Engineer: The target is a nucleotidyl transferase of the AbiEii/AbiGii toxin family, from Thermoprotei, possibly just one domain. Its site combines helices, strands and nearby loops.

The target sequence is: MSIRIYLRRREQREIAELQDIVVSVLYRVLKPPPVLHGGTVIWRVYKSPRFSEDLDLYHENPTLYRSQLEREMESFELTLRKLRETANAVFMVVGDRREVRVEFTKRDMSSVSVEAEFELVDGGFIVVRTLPPELLLREKVQAYIERRKARDLYDVYYLLSHLDPRSVREELQRLLACLDEPPRDWGELRVLILKGLPPSFETVRERILGALR

The starting design, a 72-residue minibinder, is: SYIMRLKRFLLFLLSPKNKNTYIHGKGRDGITLEDREAYAERVIRKEESKGFITEEEADKLIKEVKEELRKM

In silico complex, binder last:
Amino acid sequence: MSIRIYLRRREQREIAELQDIVVSVLYRVLKPPPVLHGGTVIWRVYKSPRFSEDLDLYHENPTLYRSQLEREMESFELTLRKLRETANAVFMVVGDRREVRVEFTKRDMSSVSVEAEFELVDGGFIVVRTLPPELLLREKVQAYIERRKARDLYDVYYLLSHLDPRSVREELQRLLACLDEPPRDWGELRVLILKGLPPSFETVRERILGALR
Amino acid sequence: SYIMRLKRFLLFLLSPKNKNTYIHGKGRDGITLEDREAYAERVIRKEESKGFITEEEADKLIKEVKEELRKM
Repeated sequence: MSIRIYLRRREQREIAELQDIVVSVLYRVLKPPPVLHGGTVIWRVYKSPRFSEDLDLYHENPTLYRSQLEREMESFELTLRKLRETANAVFMVVGDRREVRVEFTKRDMSSVSVEAEFELVDGGFIVVRTLPPELLLREKVQAYIERRKARDLYDVYYLLSHLDPRSVREELQRLLACLDEPPRDWGELRVLILKGLPPSFETVRERILGALR
Repeated sequence: SYIMRLKRFLLFLLSPKNKNTYIHGKGRDGITLEDREAYAERVIRKEESKGFITEEEADKLIKEVKEELRKM
């Protein structure tokens, strides 16, 4: 059943439709292929019910392709509006009235990446590169430690059903000091869950503690 | 426009030269012209059923996409 049926908010649907175009263009233009990570790949590849609006990728030099990206986006009547480069990152904003943020980390992750199917809003797929669930979980653990966002802890919880918990024991142990209390934004998670009910914090905590036993 | 963007994306996605596209579990080498046309029609009819385009707009767009796919 396609993800379109669960995108009930107009804003979420429009963002998802833009993501389809932007990801497709990135994989046409960028050499070597970039590596997707972050919440959107957990949603679109690993089938999490959590809506994610940003595109997060690894690529060493996306600015080399700026002109080609601009031309391809404009063929879809989209504008690459903001591009900012730091030593370790490139940030882009792509859209018209609705925008998608694209964040590149300037690092080659090709050797640890896997080929995967990115589900499109209307039921097709494109082939992408992404990280295995264990590496995505590691990133989300670190993000939760640093920023205490409910969506990052939810993603850890979700990814636990897609891997052998013994393979991520060390990562889960790093969370223990952060599980005494829920993050302040736990109640806001429900807006992001497209299908079903969000778990309680207690359910998530017990899943993580159970995986450590 | 929305219709122009939808048309452009469908033609981009369904081009025989696009080796990254999968439809209904078929890989890129197994996708026939009929599969591509059926996919495009299904997507466009879904847009119509949700009220994002009219029936007249959908009929015209389906015809245009099929014509372009046949040229590829």

Analyst: All structures and outcomes here come from comparing computed predictions, and none is measured.

Engineer: Binder loop residue Asn20 makes a backbone-to-backbone hydrogen bond with target Val127. If we introduce Asn20Asp, should we expect the binder to improve?

Analyst: No, expect no meaningful change. Asp20 keeps that bond, which probably depends little on the side chain. The starting design remains the running best.

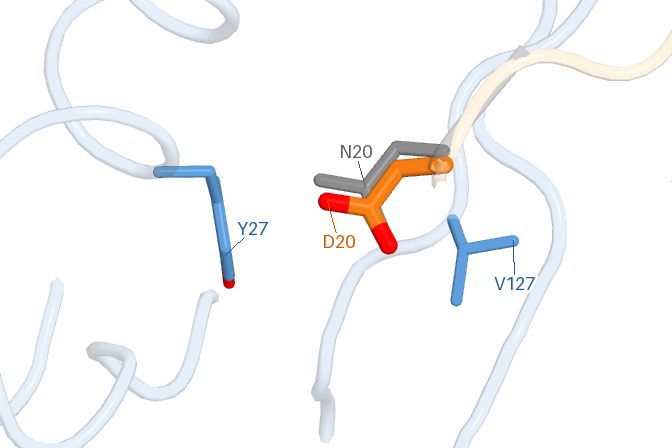
Asn20Asp is shown with the old side chain in gray, the new one in orange, and target Tyr27 and Val127 in blue. Each close-up shows one of several predicted models, with close polar atoms joined by dashes; only those that persist from model to model count as bonds in the text.

Engineer: Val43, in the binder's second helix, rests against target Asp122. Is the binder improved by Val43Met?

Analyst: It appears not; predicted binding worsens. The mutant has no reliable placement, so its contacts are unknown. Methionine may be too long for the space that compact valine fills.

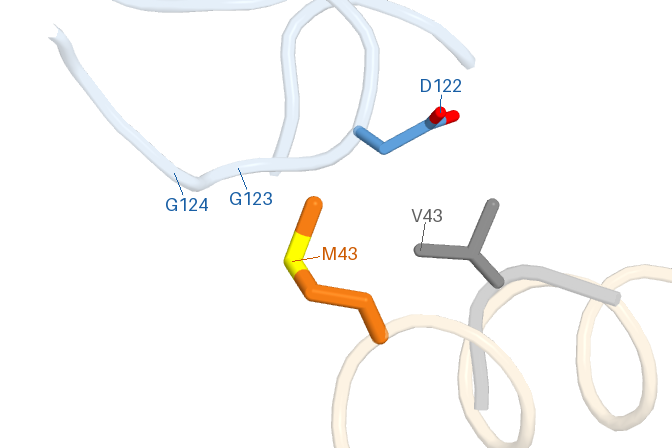
Val43Met is shown with target Asp122, Gly123 and Gly124.

Engineer: Arg5, in the binder's first helix, lies against target Ile21 and Leu78, hydrogen-bonds to the backbone of Phe76 and Glu77, and forms a salt bridge with Asp96. Does Arg5Lys make the modelled binder stickier?

Analyst: No, it is predicted to be less sticky, and its position is uncertain. Lysine keeps the charge, but presumably cannot replace arginine's guanidinium group, which donates hydrogen bonds in several directions from a broad, flat tip.

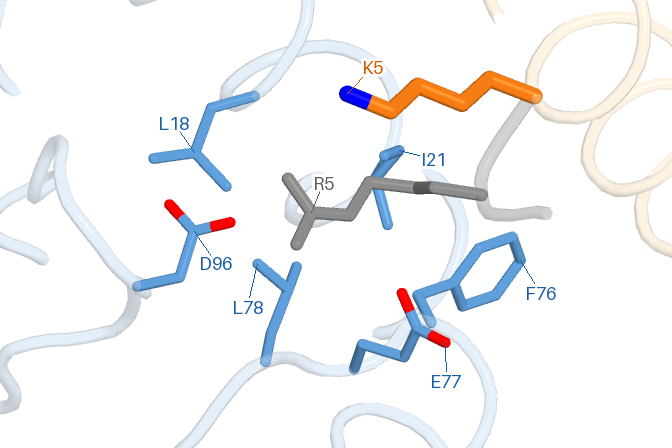
Arg5Lys is shown among target Ile21, Phe76, Glu77, Leu78 and Asp96.

Engineer: Arg5Trp/Tyr22Ile replaces that same arginine along with binder loop residue Tyr22, which pairs backbones with target Phe125 and touches both Phe125 and Val127. Should this mutant bind more or less avidly?

Analyst: Less avidly, the prediction suggests, with no trustworthy arrangement to inspect. Tryptophan cannot form a salt bridge, and isoleucine may cover the target strand less well than a ring does. Either edit or both could be responsible.

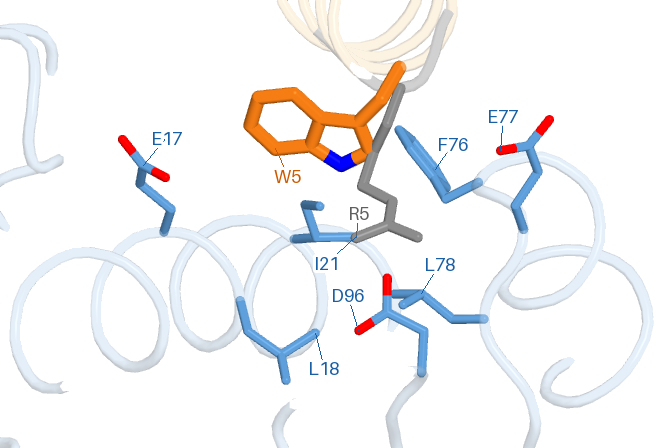
The Arg5Trp edit is shown with target Ile21, Phe76, Glu77, Leu78 and Asp96.

Engineer: Phe12, in the binder's first helix, sits against target Ser24, Arg28 and Phe76. Rate Phe12Gly as positive, negative or null for predicted affinity.

Analyst: Negative, most likely. The mutant's contacts cannot be assigned, but glycine removes the whole ring and tends to destabilize helices, and either effect could account for the decline.

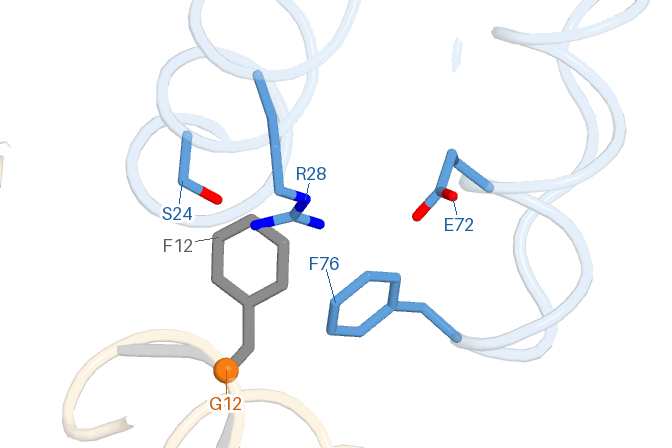
Phe12Gly is shown beside target Ser24, Arg28, Glu72 and Phe76.

Engineer: In the binder's second helix, Val43 touches target Asp122, while Glu47 forms a salt bridge with target Arg4 but lies near the acidic Glu17 and Asp122. Val43Ile/Glu47Gly: keep or toss, binding-wise?

Analyst: Either. Predicted binding is unaffected, so the running best stays. Ile43 still touches Asp122, Gly47 has no stable contact, and binder Tyr39 loses its contact with target Gly124. Removing an attraction along with the repulsions may roughly balance out, though neither edit is seen alone.

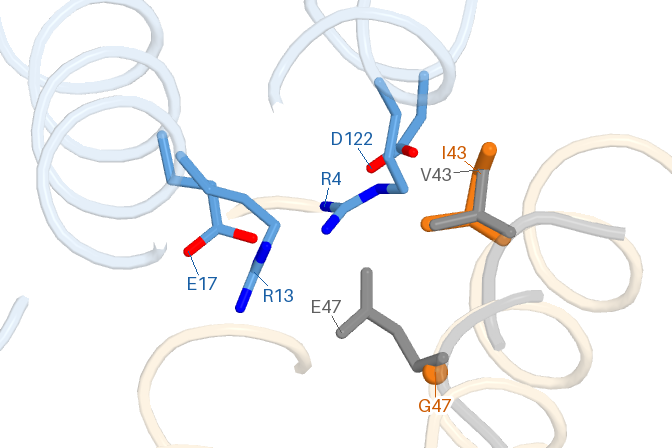
Val43Ile/Glu47Gly is shown with target Arg4, Arg13, Glu17 and Asp122.

Engineer: Leu13, in the binder's first helix, meets target Leu120. If we introduce Leu13Met, should we expect an improvement?

Analyst: No, expect a decline. The modelled complex is too uncertain to show why. Both side chains are hydrophobic, so perhaps branched leucine fits against Leu120 better than the more flexible methionine.

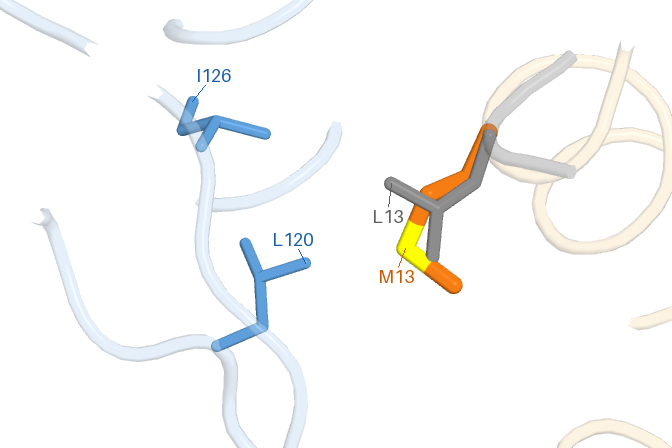
Leu13Met is shown next to target Leu120 and Ile126.

Engineer: Met4, also in the binder's first helix, leans on target Glu77. Is the binder improved by Met4Leu?

Analyst: It appears not; the prediction hardly changes. Leu4 only grazes Glu77, which suggests that this contact contributes little. The edit is not carried forward.

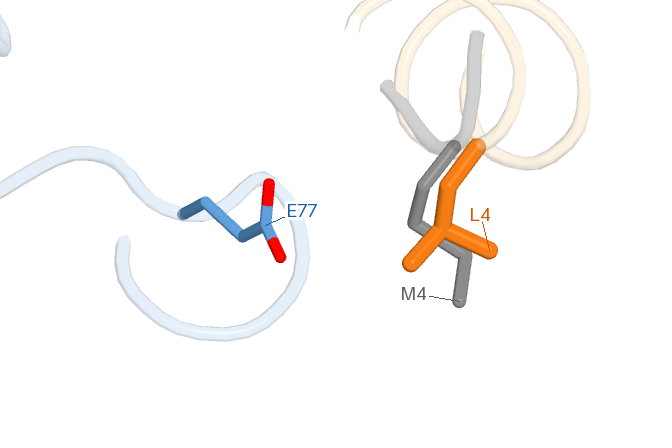
Met4Leu is shown beside target Glu77.

Engineer: Binder Phe9, in the first helix, nestles against target Asp20, Ile21 and Phe76, while binder Asp35, in the second, has no lasting target contact. Does Phe9Leu/Asp35Glu make the modelled binder stickier?

Analyst: No, less sticky by prediction, and without a dependable binding geometry. The smaller side chain at position 9 is the likelier cause, since that position faces the target, but Asp35Glu cannot be excluded.

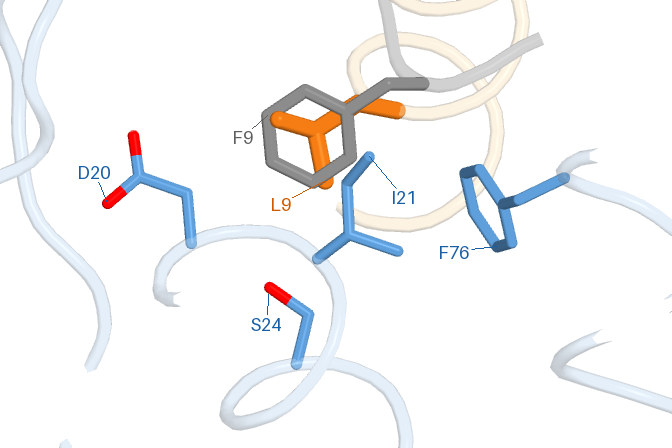
The Phe9Leu edit is shown with target Asp20, Ile21, Ser24 and Phe76.

Engineer: Back at binder Val43, which rests on target Asp122: after Val43Glu, should the binder bind more or less avidly?

Analyst: Far less avidly, according to the prediction. No clear placement emerges, but a carboxylate beside Asp122 would probably be repelled. Taken with the methionine and isoleucine mutants, this suggests a preference for a compact, branched, uncharged side chain.

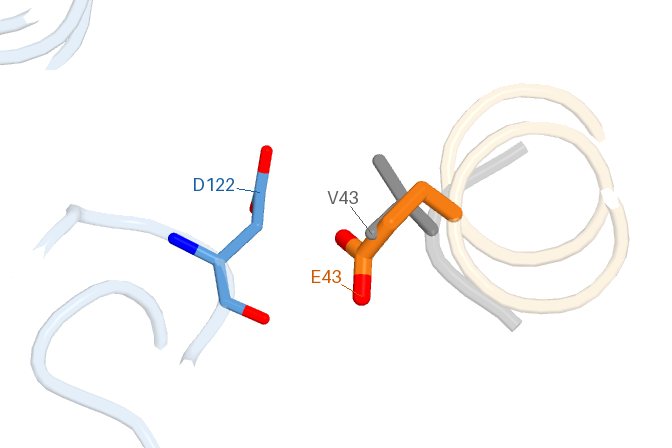
Val43Glu is shown next to target Asp122.

Engineer: Arg5Gln/Phe9Leu replaces both the binder arginine that reaches target Asp96 and the binder ring that meets target Asp20, Ile21 and Phe76. Is it positive, negative or null for predicted affinity?

Analyst: Strongly negative, most likely, with the contacts left unresolved. Glutamine is shorter than arginine and neutral, and leucine offers less surface than phenylalanine. Weakening neighboring contacts together may explain the large drop, though each edit's share is unknown.

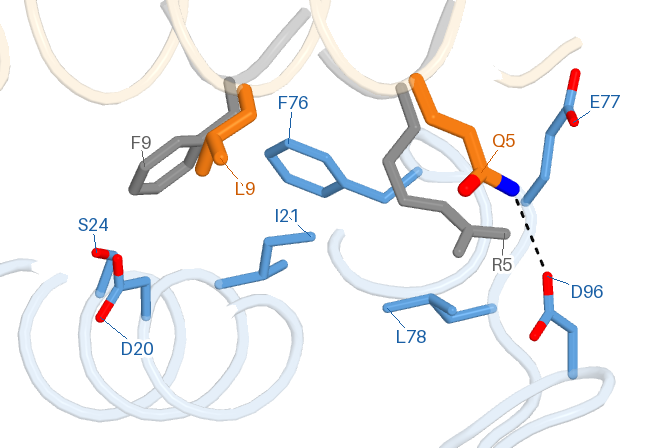
Arg5Gln/Phe9Leu is shown among target Asp20, Ile21, Phe76, Glu77, Leu78 and Asp96.

Engineer: Tyr2, in the binder's first helix, just brushes target Glu17, and binder Phe9 again starts against target Asp20, Ile21 and Phe76. Tyr2Leu/Phe9Leu: keep or toss?

Analyst: Toss; computed binding worsens, and the mutant cannot be placed with confidence. Every mutant containing Phe9Leu so far declines, which points to a need for the aromatic ring, although that edit always has a companion.

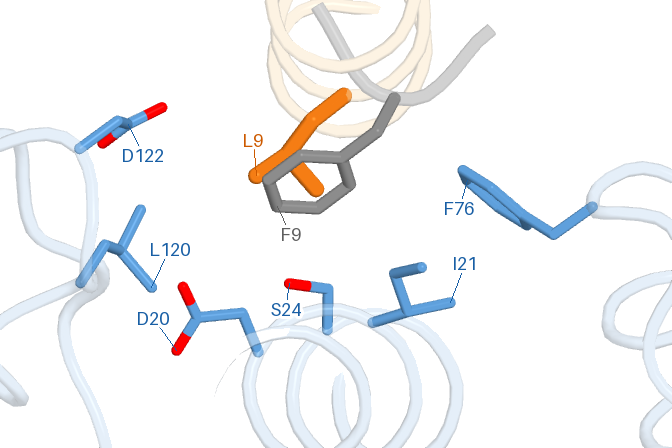
The Phe9Leu edit is shown with target Asp20, Ile21, Ser24, Phe76, Leu120 and Asp122.

Engineer: Binder loop residue Phe52 lies against target Arg13. If we introduce Phe52Glu, should we expect the binder to improve?

Analyst: Yes, improvement is expected, and this mutant becomes the running best. Glu52 forms salt bridges with target Arg10 and Arg13, although binder Tyr39 no longer touches target Gly124. A carboxylate seems to suit this arginine-rich patch better than a neutral ring.

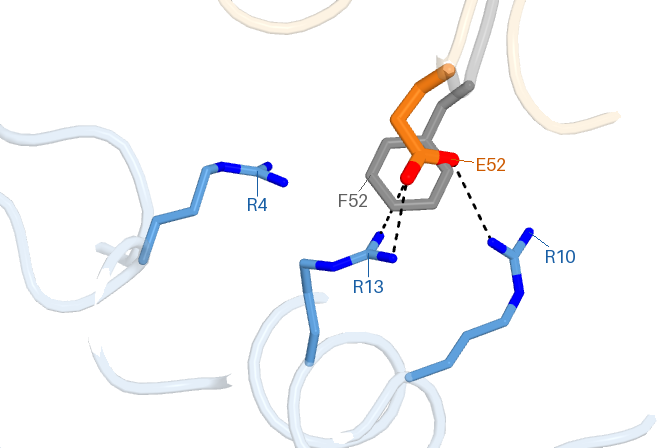
Phe52Glu is shown with target Arg4, Arg10 and Arg13.

Engineer: With Glu52 in place, binder Glu47 still pairs with target Arg4 and sits near target Glu17 and Asp122. After Glu47Arg, should the binder bind more or less avidly?

Analyst: Far more avidly, by prediction, so the edit joins the running best. Arg47 forms salt bridges with Glu17 and Asp122, and lies against Arg4 despite their like charges. Binder Glu52 now pairs with Arg4, though it also comes near Glu17. Turning repulsion into attraction probably drives the gain, whereas the earlier glycine could offer no new attraction.

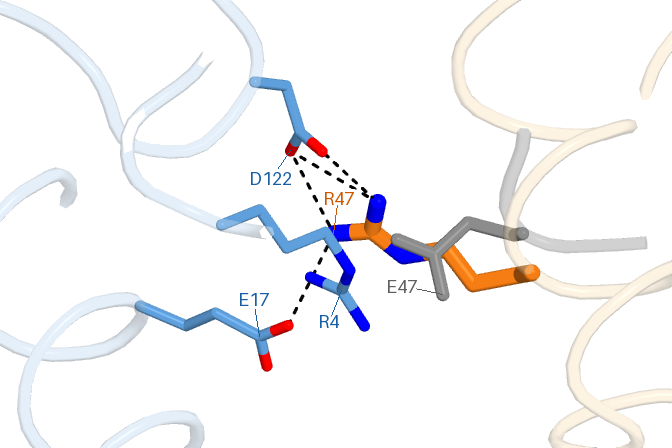
Glu47Arg is shown among target Arg4, Glu17 and Asp122.

Engineer: In a binder loop, Thr21 only skims target Phe125 and Ile126, and His24 has no consistent target contact. Does Thr21Phe/His24Glu make the modelled binder stickier?

Analyst: Yes, it is predicted to be stickier, and both edits enter the running best. Phe21 settles against target Leu120, Gly124 and Ile126, while Glu24 also lacks a steady partner. Covering that largely hydrophobic surface is a plausible reason, but the pair cannot be separated.

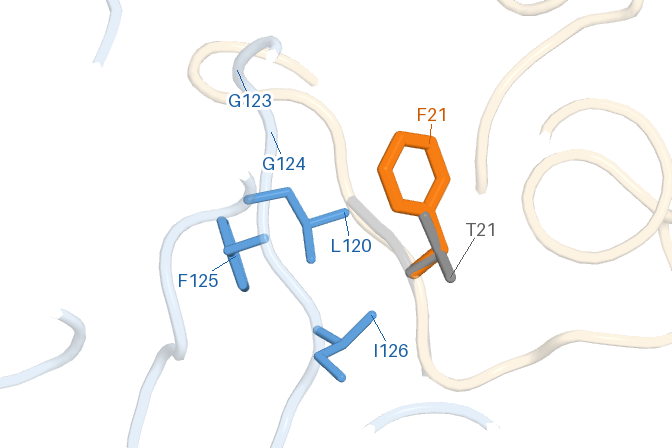
The Thr21Phe edit is shown with target Leu120, Gly123, Gly124, Phe125 and Ile126.

Engineer: Binder Phe12 still contacts target Ser24, Arg28 and Phe76. After Phe12Tyr, should the binder bind more or less avidly?

Analyst: Apparently neither; predicted binding looks unchanged, so Phe12 stays. Tyr12 keeps those contacts, touches target Val25, hydrogen-bonds to Glu72 and makes a backbone hydrogen bond to Arg28. However, binder Arg8 loses its bond to the backbone of target Ser75, and binder Phe21 loses contact with target Gly124. The gains and losses may cancel.

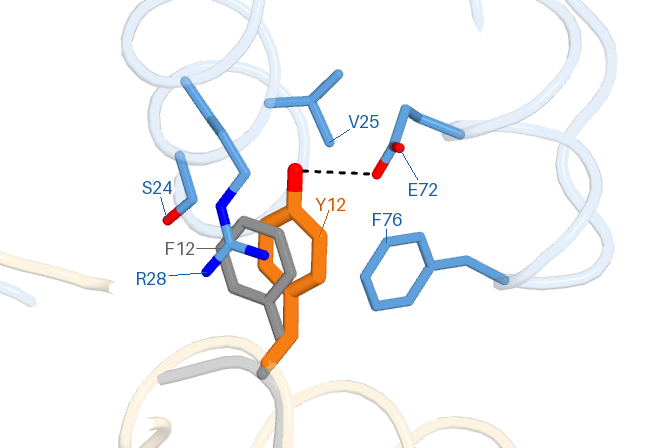
Phe12Tyr is shown with target Ser24, Val25, Arg28, Glu72 and Phe76.

Engineer: Lys46, in the binder's second helix, makes only glancing contact with target Arg4. Rate Lys46Ser as positive, negative or null for predicted affinity.

Analyst: Null, most likely. Ser46 is just as marginal against Arg4, so this position probably contributes little. The running best keeps Lys46.

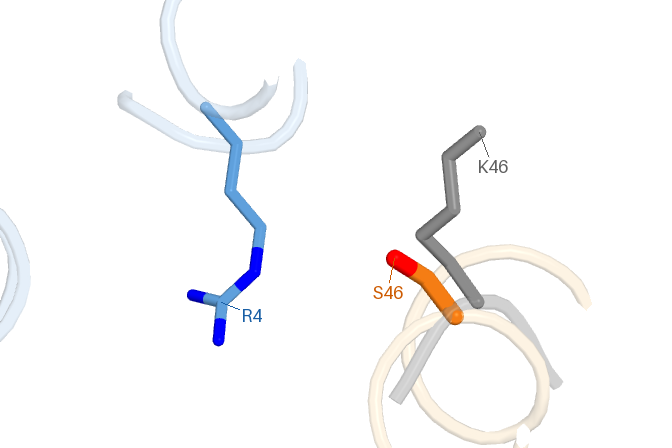
Lys46Ser is shown near target Arg4.

Engineer: Which design is best overall?

Analyst: The one carrying Thr21Phe/His24Glu/Glu47Arg/Phe52Glu. It ranks far above the start, and its interface is predicted with confidence.

Its sequence is: SYIMRLKRFLLFLLSPKNKNFYIEGKGRDGITLEDREAYAERVIRKRESKGEITEEEADKLIKEVKEELRKM

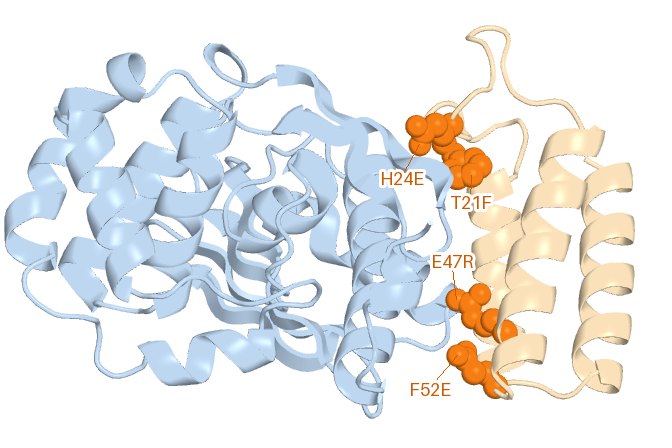
The whole final complex is shown with the target in pale blue, the binder in pale orange, and side chains that differ from the start as orange spheres.

Engineer: What does this target want from a binder?

Analyst: On the binder's first helix, the predictions favor arginine at 5 to reach target Asp96 and the backbone of Phe76 and Glu77, aromatic rings at 9 and 12 around target Phe76, and leucine at 13 against target Leu120. In the loop, binder residues 20 and 22 pair backbones with the target strand, and phenylalanine at 21, seen only alongside Glu24, covers target Leu120 and Ile126.

They also favor matched charges: arginine at 47 for target Glu17 and Asp122, and glutamate at 52 for target Arg4 and Arg13. Position 43 suits a compact, branched hydrophobic residue, while positions 4 and 46 tolerate the replacements seen. The predictions argue against replacing Arg5, stripping the rings from 9 or 12, putting methionine at 13 or 43, and especially placing glutamate at 43 beside target Asp122.